The target is an FKBP-type peptidyl-prolyl cis-trans isomerase from Spirochaetales.

Target sequence: GTGTKVQAGNTVSVNYKGMFLNGEVFDASDFHGGPFQFQAGAGRVIPGWDQMVLDMKKGEKRIAVLPPELAYGERGAGGVIPPNAFLVFEMELVAIK

Starting nanobody, numbered sequentially along the chain: QVQLQESGGGLVQAGESLRLSCAASGGTFSNVRVGWFRQAPGKEREFVASIAPNGYPIYAMDFVKGRFTISRDNSKNTLYLQMNSLKPEDTAVYYCAAERPRDDDYVPFEYDYWGQGTQVTVSS

In silico complex, binder last:
């Protein structure tokens, strides 16, 4: 990164790829035409994403394995994310606004 | 409001094919994930397949891989499910669904818009 660190309340723009533990991709920013924007630390995304970006600098790439408590929990999502799933996310912080 | 309407269901024999269609009206769904679900009598609704705006598909692994193909035609606001080599266990009501377009509240795989369903019955 360039030294500018995300602060809670910043709007961040990220590229991401979400995978199951076996490497199968379930979602990616490229599927939707480009980076995704959200307000960091505001609880608008899964908790693991907020935790990842709050310690990232612009241009930084990270990969994390998120336990279900930091992802979709017991409920999963839409029949695609099973209950109690561990998920792998690659994330690149593209911009801080 | 986006409204979804399925078509193409019916009665077929085992081994035959059907193509389901889902047309959207009241808006476009070219920028959201769309998918198919099904519900057999006495069972919970289950995910069948979904397709991202760019055309990347996801299939339920256990029962559809290799037999079903999901596709979308964004110019017609239409989602398709080609079902080949149908089996009696594929008998169900098939539902089309679309994610809400929530830019800064994105929670993937939350489907707010649902069609009425179309019956597929496969006899042996």
């Amino acid at each position: 990164g360039t030294g500018t660190k995300v602060q809670a309340g910043n709007t961040v723009s990220v590229n991401y790829k979400g995978m199951f533990l076996n490497g199968e991709v379930f979602d990616a920013s490229d599927f939707h035409g480009g980076p995704f924007q959200f307000q960091a630390g505001a609880g608008r995304v899964i908790p693991g994403w907020d935790q990842m970006v709050l310690d990232m600098k612009k241009g930084e790439k990270r990969i994390a394995v998120l336990p279900p408590e930091l992802a979709y929990g017991e409920r999963g999502a839409g029949g695609v994310i099973p209950p109690n799933a561990f998920l792998v996310f690659e994330m690149e912080l593209v911009a801080i606004k | 409001q986006v409204q979804l309407q399925e078509s193409g269901g019916g009665l077929v024999q085992a081994g035959e094919s059907l193509r389901l269609s889902c047309a959207a009206s009241g808006g476009t769904f070219s920028n959201v994930r769309v998918g198919w679900f099904r519900q057999a009598p006495g069972k919970e609704r289950e995910f069948v397949a979904s397709i991202a705006p760019n055309g990347y598909p996801i299939y339920a692994m256990d029962f559809v891989k290799g037999r079903f193909t999901i596709s979308r035609d964004n110019s017609k606001n239409t989602l398709y499910l080609q079902m080949n080599s149908l089996k009696p266990e594929d008998t169900a009501v098939y539902y089309c669904a679309a994610e809400r377009p929530r830019d800064d509240d994105y929670v993937p795989f939350e489907y707010d818009y649902w069609g009425q369903g179309t019956q597929v019955t496969v006899s042996s």

Every structure and outcome here is a computer prediction, and none has been tested by experiment.

## Trial 1

We begin in the binder's CDR2 with Y56->R, which is predicted to be neutral. The tyrosine rests against the target's F31, and so does the arginine. Its long chain and flat tip can plausibly stand in for a ring. With nothing gained, the starting design remains the current lead.

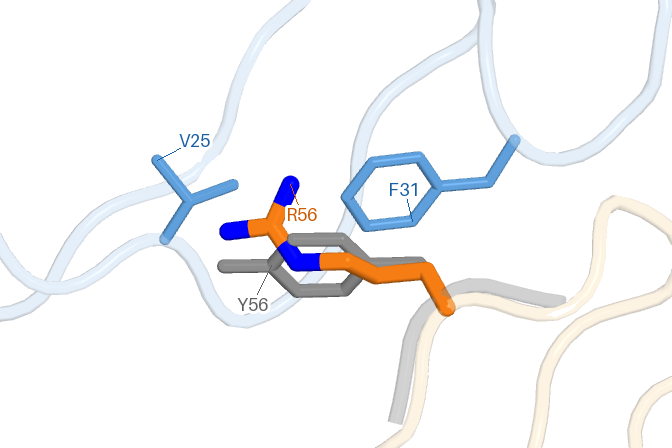
Y56->R near target V25 and F31, with the old side chain in gray, the new one in orange and target residues in blue. Here and below, any dashes link polar atoms that lie close in one sampled model; only those that persist from model to model count as bonds in the text.

## Trial 2

Moving to CDR3, Y106->Q is predicted to diminish binding. The tyrosine hydrogen-bonds to the target's D27 and lies against its F36. Glutamine can form hydrogen bonds too, but it is shorter and has no ring. The mutant cannot be placed reliably on the target, so we can only infer that those features matter.

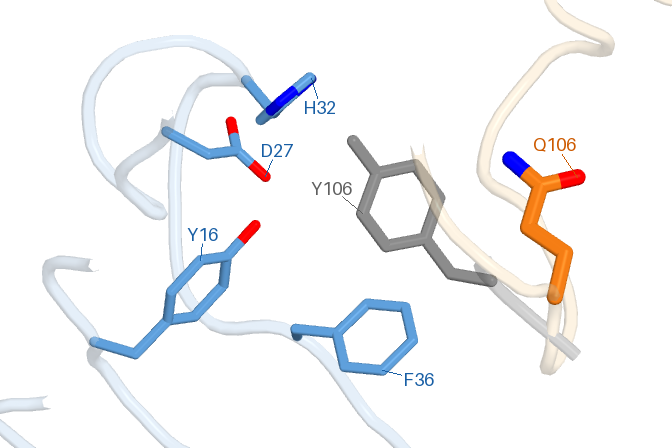
Y106->Q with target Y16, D27, H32 and F36.

## Trial 3

With Y56->I, the modelled interface deteriorates sharply. The tyrosine's contact with target F31 gives way to an uncertain binding arrangement. Since arginine is tolerated here, greasiness alone seems insufficient, and a short, branched side chain may be the wrong shape.

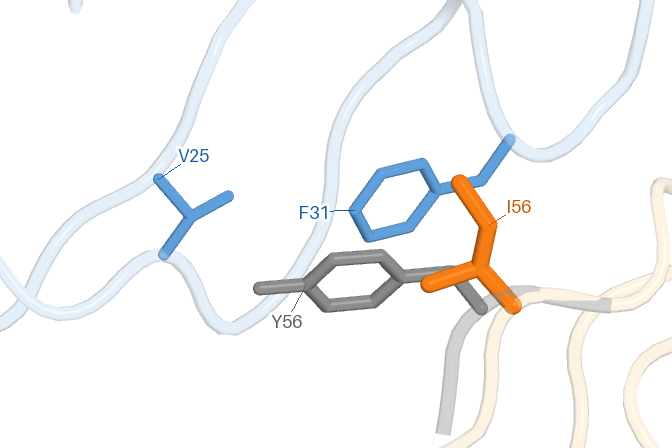
Y56->I beside target V25 and F31.

## Trial 4

The CDR3 pair D103->L/Y106->I is predicted to be deleterious. The aspartate only grazes target F36 and Q37, whereas the tyrosine provides the hydrogen bond to D27 and contact with F36. Losing the tyrosine is the likelier cause, but the mutations come together and leave no trustworthy structure to inspect.

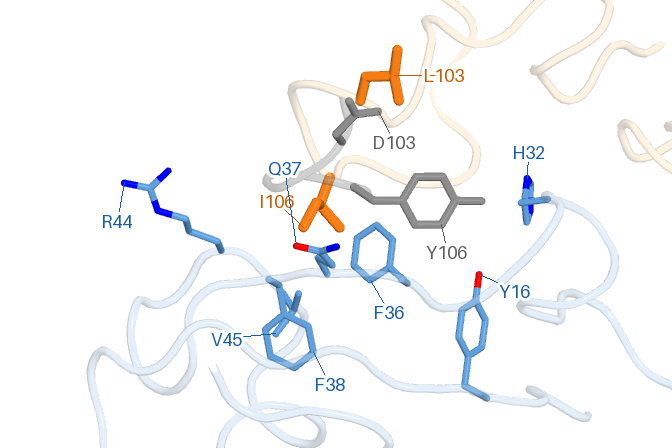
D103->L/Y106->I with target residues including Y16, F36, Q37 and R44.

## Trial 5

P53->V/Y106->R is predicted to diminish binding greatly. The CDR2 proline normally sits against target H32, and the CDR3 tyrosine engages D27 and F36. You might expect arginine to pair with that aspartate, but no dependable arrangement emerges. We cannot divide the blame between the two mutations.

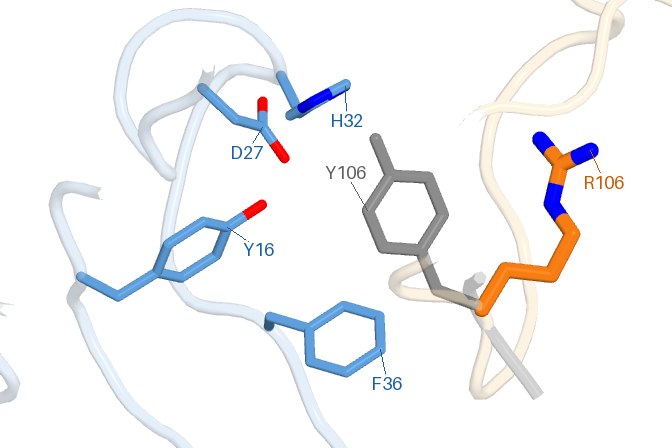
The Y106->R mutation of this pair, with target Y16, D27, H32 and F36.

## Trial 6

Further along CDR3, Y111->W is predicted to boost binding substantially. The tyrosine hardly reaches the target's G78, while tryptophan lies against it and hydrogen-bonds to its backbone. Glycine leaves the main chain exposed, which probably suits a broad ring carrying its own hydrogen-bond donor.

Elsewhere, the binder's R33 gives up its hydrogen bond to the backbone of target F26, apparently an affordable price. This design becomes the current lead.

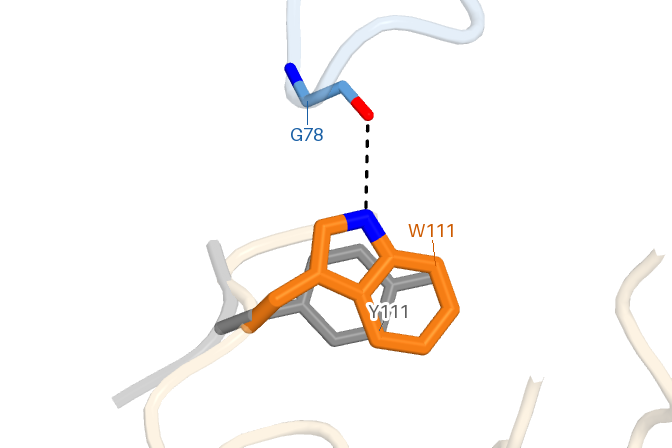
Y111->W next to target G78.

## Trial 7

Back in CDR2, N54->H makes the modelled interface deteriorate severely. The asparagine touches target F31, and the two residues also share a hydrogen bond between their backbones. Histidine keeps the contact but loses the bond. Perhaps its bulkier ring shifts the loop: a side chain can spoil a bond that it does not itself make.

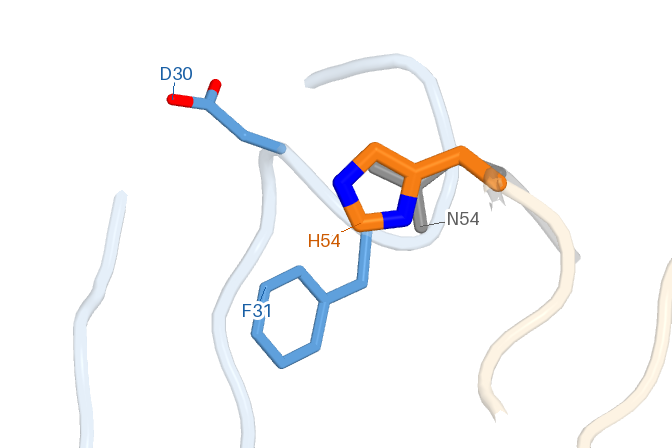
N54->H alongside target D30 and F31.

## Trial 8

Y106->A is predicted to be strongly deleterious. Alanine still meets target F36 and also touches V45, but the tyrosine's hydrogen bond to D27 is gone. A methyl group offers neither a polar tip nor much volume, so staying in contact appears to be a poor substitute for filling the site.

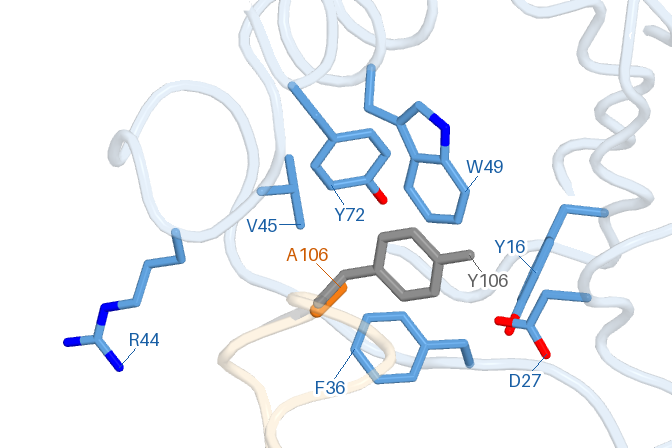
Y106->A among target residues including D27, F36 and V45.

## Trial 9

For F109->H, in CDR3, the prediction is a large drop in binding. The phenylalanine nestles among target F26, A77, V80 and I81, all nonpolar. Histidine is smaller and more polar, and that patch offers it little hydrogen bonding in return for shedding water. This remains an inference, because the mutant's position on the target is unresolved.

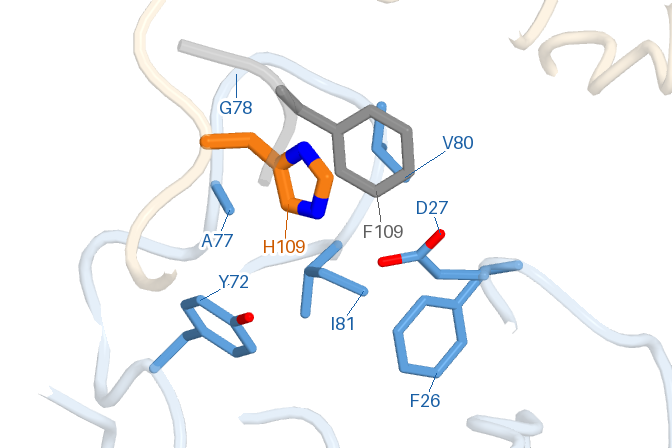
F109->H with target residues including F26, A77, V80 and I81.

## Trial 10

With D105->Y/V107->R, both in CDR3, the modelled interface improves. D105 forms a salt bridge with target R44 in the starting design, but only brushes it in the current lead. Tyrosine settles against that arginine, as aromatic rings often do. Binder position 107 makes no consistent target contact as either valine or arginine.

The tyrosine offers the visible explanation, though the arginine could act through loop shape, and neither is tested alone. Both are carried forward in the new current lead.

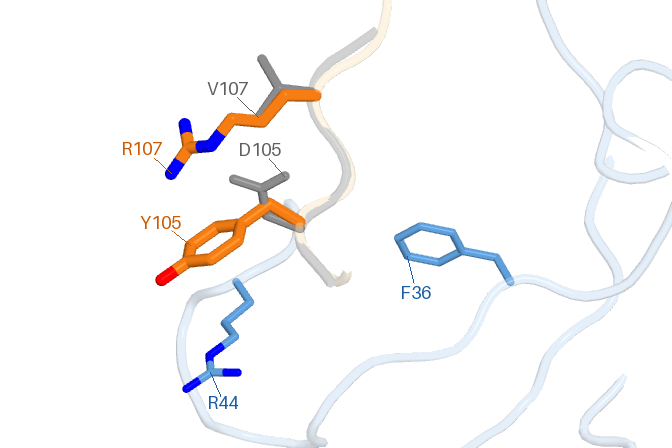
D105->Y/V107->R near target F36 and R44.

## Trial 11

Y106->I, this time alone, is predicted to diminish binding steeply. In the current lead, the tyrosine sits in a pocket formed by target Y16, F36, V45, W49 and F89. It hydrogen-bonds to D27, and its backbone bonds to the backbone of R44.

Isoleucine retains F36, V45 and W49, but loses Y16, F89 and the hydrogen bonds. The pocket seems to need both the tyrosine's reach and its hydroxyl.

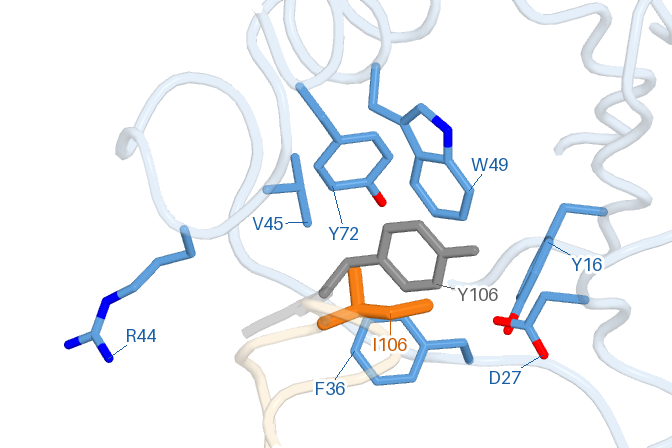
Y106->I with target residues including Y16, D27, F36, R44, V45 and W49.

## Trial 12

Under Y56->K/F109->L, the modelled interface deteriorates badly. Lysine preserves the tyrosine's contact with target F31. Leucine holds on to target V80 and I81, but lets go of F26 and A77.

The damage spreads. Binder R33 loses its salt bridge to target D27, binder N54 its backbone bond to F31, and binder R102 a hydrogen bond that the current lead makes to Y16. A new contact between framework F37 and target G78 does not compensate. The whole binder may have shifted, and either mutation could contribute.

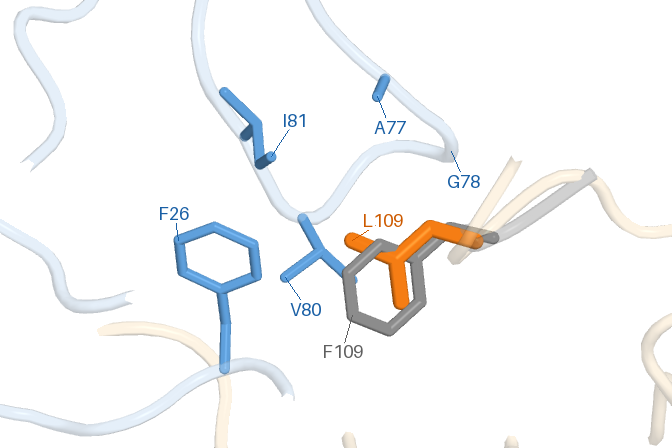
The F109->L mutation of this pair, with target F26, A77, G78, V80 and I81.

## Trial 13

F109->A is predicted to be highly deleterious. It removes the ring that spans target F26, A77, V80 and I81, and the complex can no longer be modelled with confidence. Taken with the histidine result, this suggests that the patch needs a side chain that is both large and nonpolar.

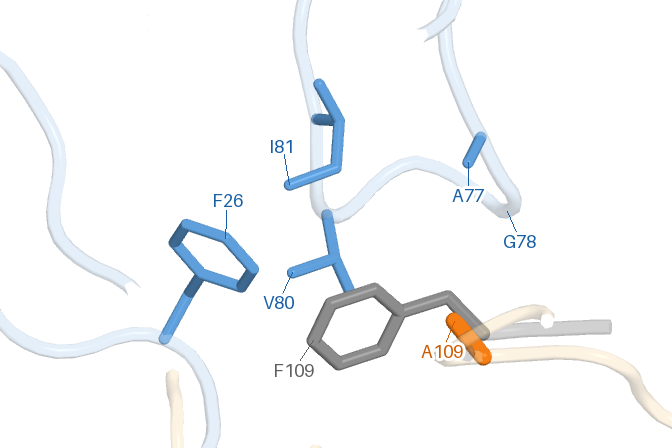
F109->A facing target F26, A77, G78, V80 and I81.

## Trial 14

Next door in CDR3, P108->R is predicted to diminish binding markedly. The proline leans on target Y72. Arginine looks attractive on paper: it touches target D27 and H32, forms a salt bridge with D27, and adds a backbone hydrogen bond with Y72.

But look at the binder's R102, which loses its hydrogen bond to target Y16 and its packing against H32 and F36. The new arginine may crowd out the existing one, and removing proline may loosen the loop. New contacts have to be weighed against those they displace.

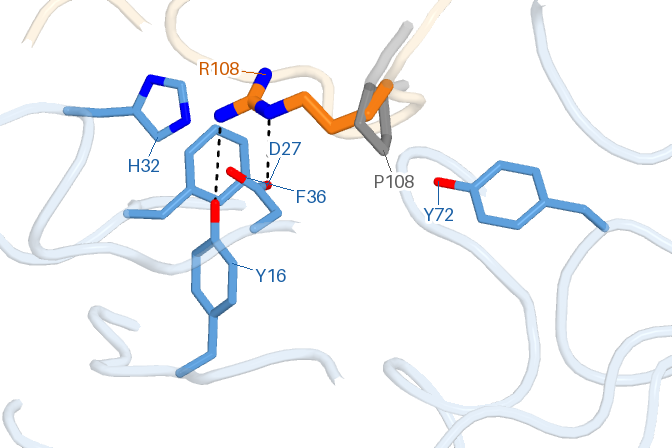
P108->R with target Y16, D27, H32, F36 and Y72.

## Trial 15

Y56->V is predicted to be deleterious. Valine touches target F31 just as tyrosine does, so the contacts alone do not explain the decline. Like isoleucine, however, it branches close to the backbone, and may cover F31 less well than tyrosine or arginine.

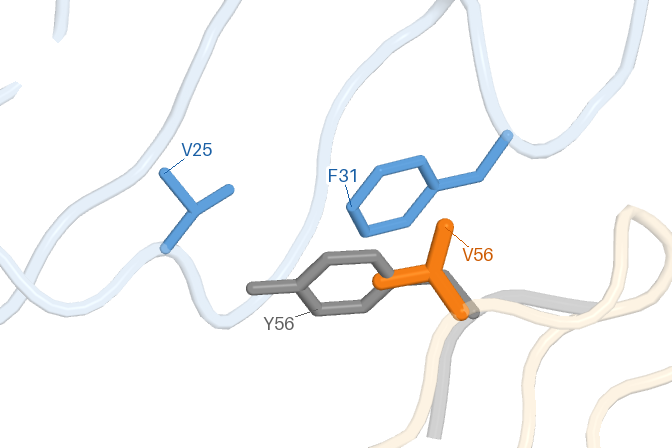
Y56->V near target V25 and F31.

## Trial 16

The modelled interface deteriorates with D103->Q/Y106->H. Binder position 103 remains peripheral, with glutamine just skimming target F36. Histidine at 106 makes only glancing contact with F36 and R44, giving up the tyrosine's pocket packing and its hydrogen bonds to D27 and R44. That probably accounts for the decline, though the glutamine's part is not isolated.

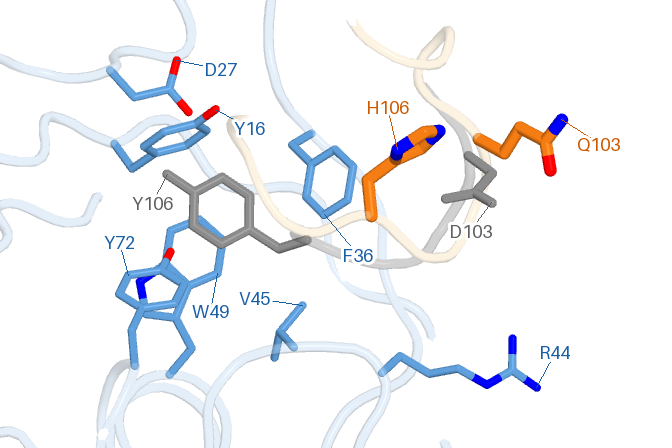
D103->Q/Y106->H with target residues including Y16, D27, F36 and R44.

## Trial 17

In CDR2, I58->L is predicted to boost binding. Isoleucine contacts target F26, and leucine keeps that contact while also reaching E24. The two side chains are the same size, so moving the branch outward presumably gives a better fit. Although binder F109 loses touch with target A77, the balance is favorable, and this becomes the current lead.

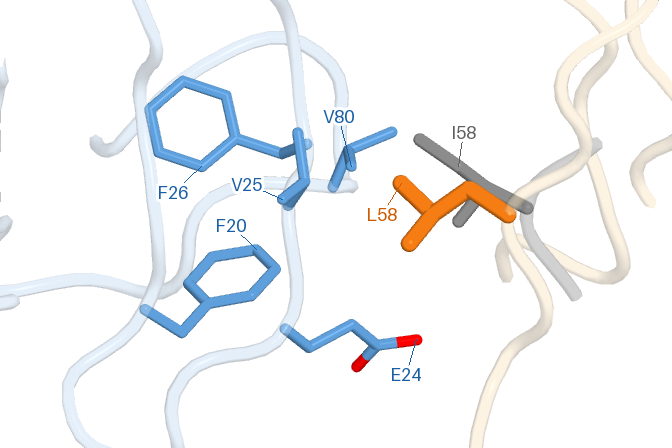
I58->L with target F20, E24, V25, F26 and V80.

## Trial 18

D103->W/Y106->L is predicted to be very deleterious. Even tryptophan at 103 only grazes target F36 and Q37. Leucine at 106 keeps F36, W49 and the backbone bond to R44, but loses Y16, V45, F89 and the hydrogen bond to D27.

Binder R102 also slips off target F36, while F109 regains A77. An underfilled pocket is the likely problem, although the tryptophan may share responsibility.

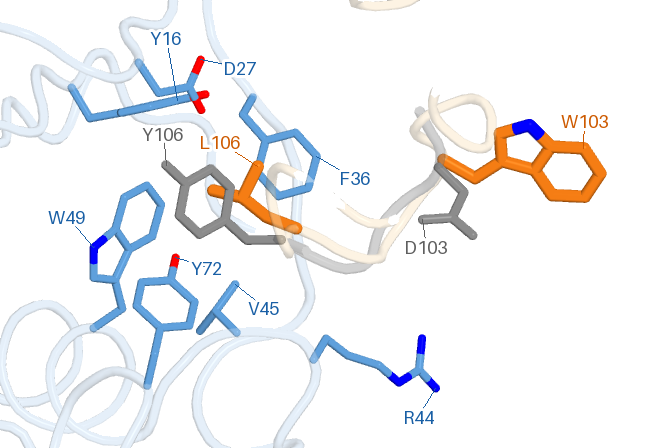
D103->W/Y106->L with target residues including Y16, D27, F36 and W49.

## Trial 19

Y105->F/Y106->G brings a large predicted loss of binding. Phenylalanine at 105 lies against target R44 as the tyrosine does. Glycine at 106 leaves the pocket empty, keeping only a faint contact with F36 and losing the hydrogen bonds to D27 and R44. Binder F109 again recovers target A77, to little avail. The contacts point to the glycine, though the pair does not establish that phenylalanine is harmless.

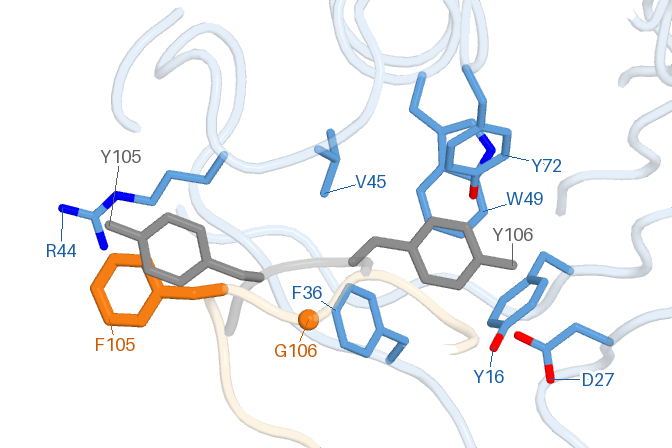
Y105->F/Y106->G with target residues including D27, F36, R44 and W49.

## What the target wants

The best design overall comes from trial 17 and carries I58->L/D105->Y/V107->R/Y111->W. It is predicted to bind far better than the starting nanobody, and its interface is modelled with confidence.

Final sequence: QVQLQESGGGLVQAGESLRLSCAASGGTFSNVRVGWFRQAPGKEREFVASIAPNGYPLYAMDFVKGRFTISRDNSKNTLYLQMNSLKPEDTAVYYCAAERPRDDYYRPFEWDYWGQGTQVTVSS

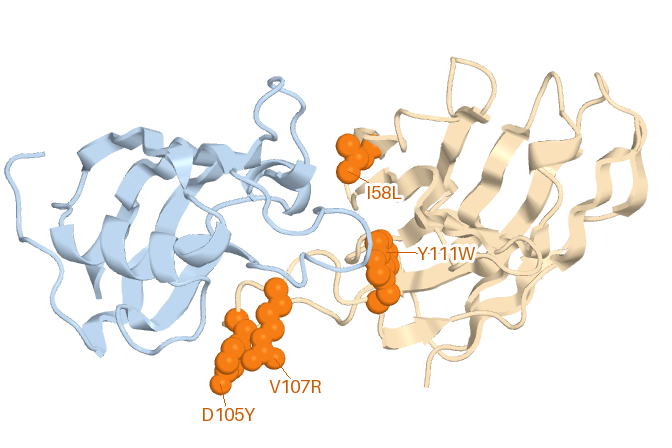
The whole final complex, with the target in pale blue, the binder in pale orange and side chains that differ from the start as orange spheres.

So what should we take away? The predictions favor an interface built around aromatic residues in CDR3. Binder position 106 wants tyrosine, with its ring among target Y16, F36, V45, W49 and F89 and its hydroxyl available to D27. Every design that replaces it fares worse. Position 109 favors a large nonpolar ring against target F26, V80 and I81, and position 111 favors tryptophan on the exposed backbone of G78.

Around this core, the preferred design sets binder D104 and Y105 against target R44, one through a salt bridge and the other through packing. Y105 comes with R107, whose own contribution is unknown. Binder R33 pairs with target D27, R102 hydrogen-bonds to Y16 and H32, and P108 rests on Y72.

In CDR2, the predictions favor leucine at 58 against target E24 and F26, asparagine at 54 with its backbone bond to F31, and tyrosine at 56. Arginine at 56 is also tolerated in the starting design.

They argue against valine or isoleucine at 56, histidine at 54, and small or polar replacements at 109. They also argue against arginine at 108, where a tempting new salt bridge comes at the expense of contacts the binder already has.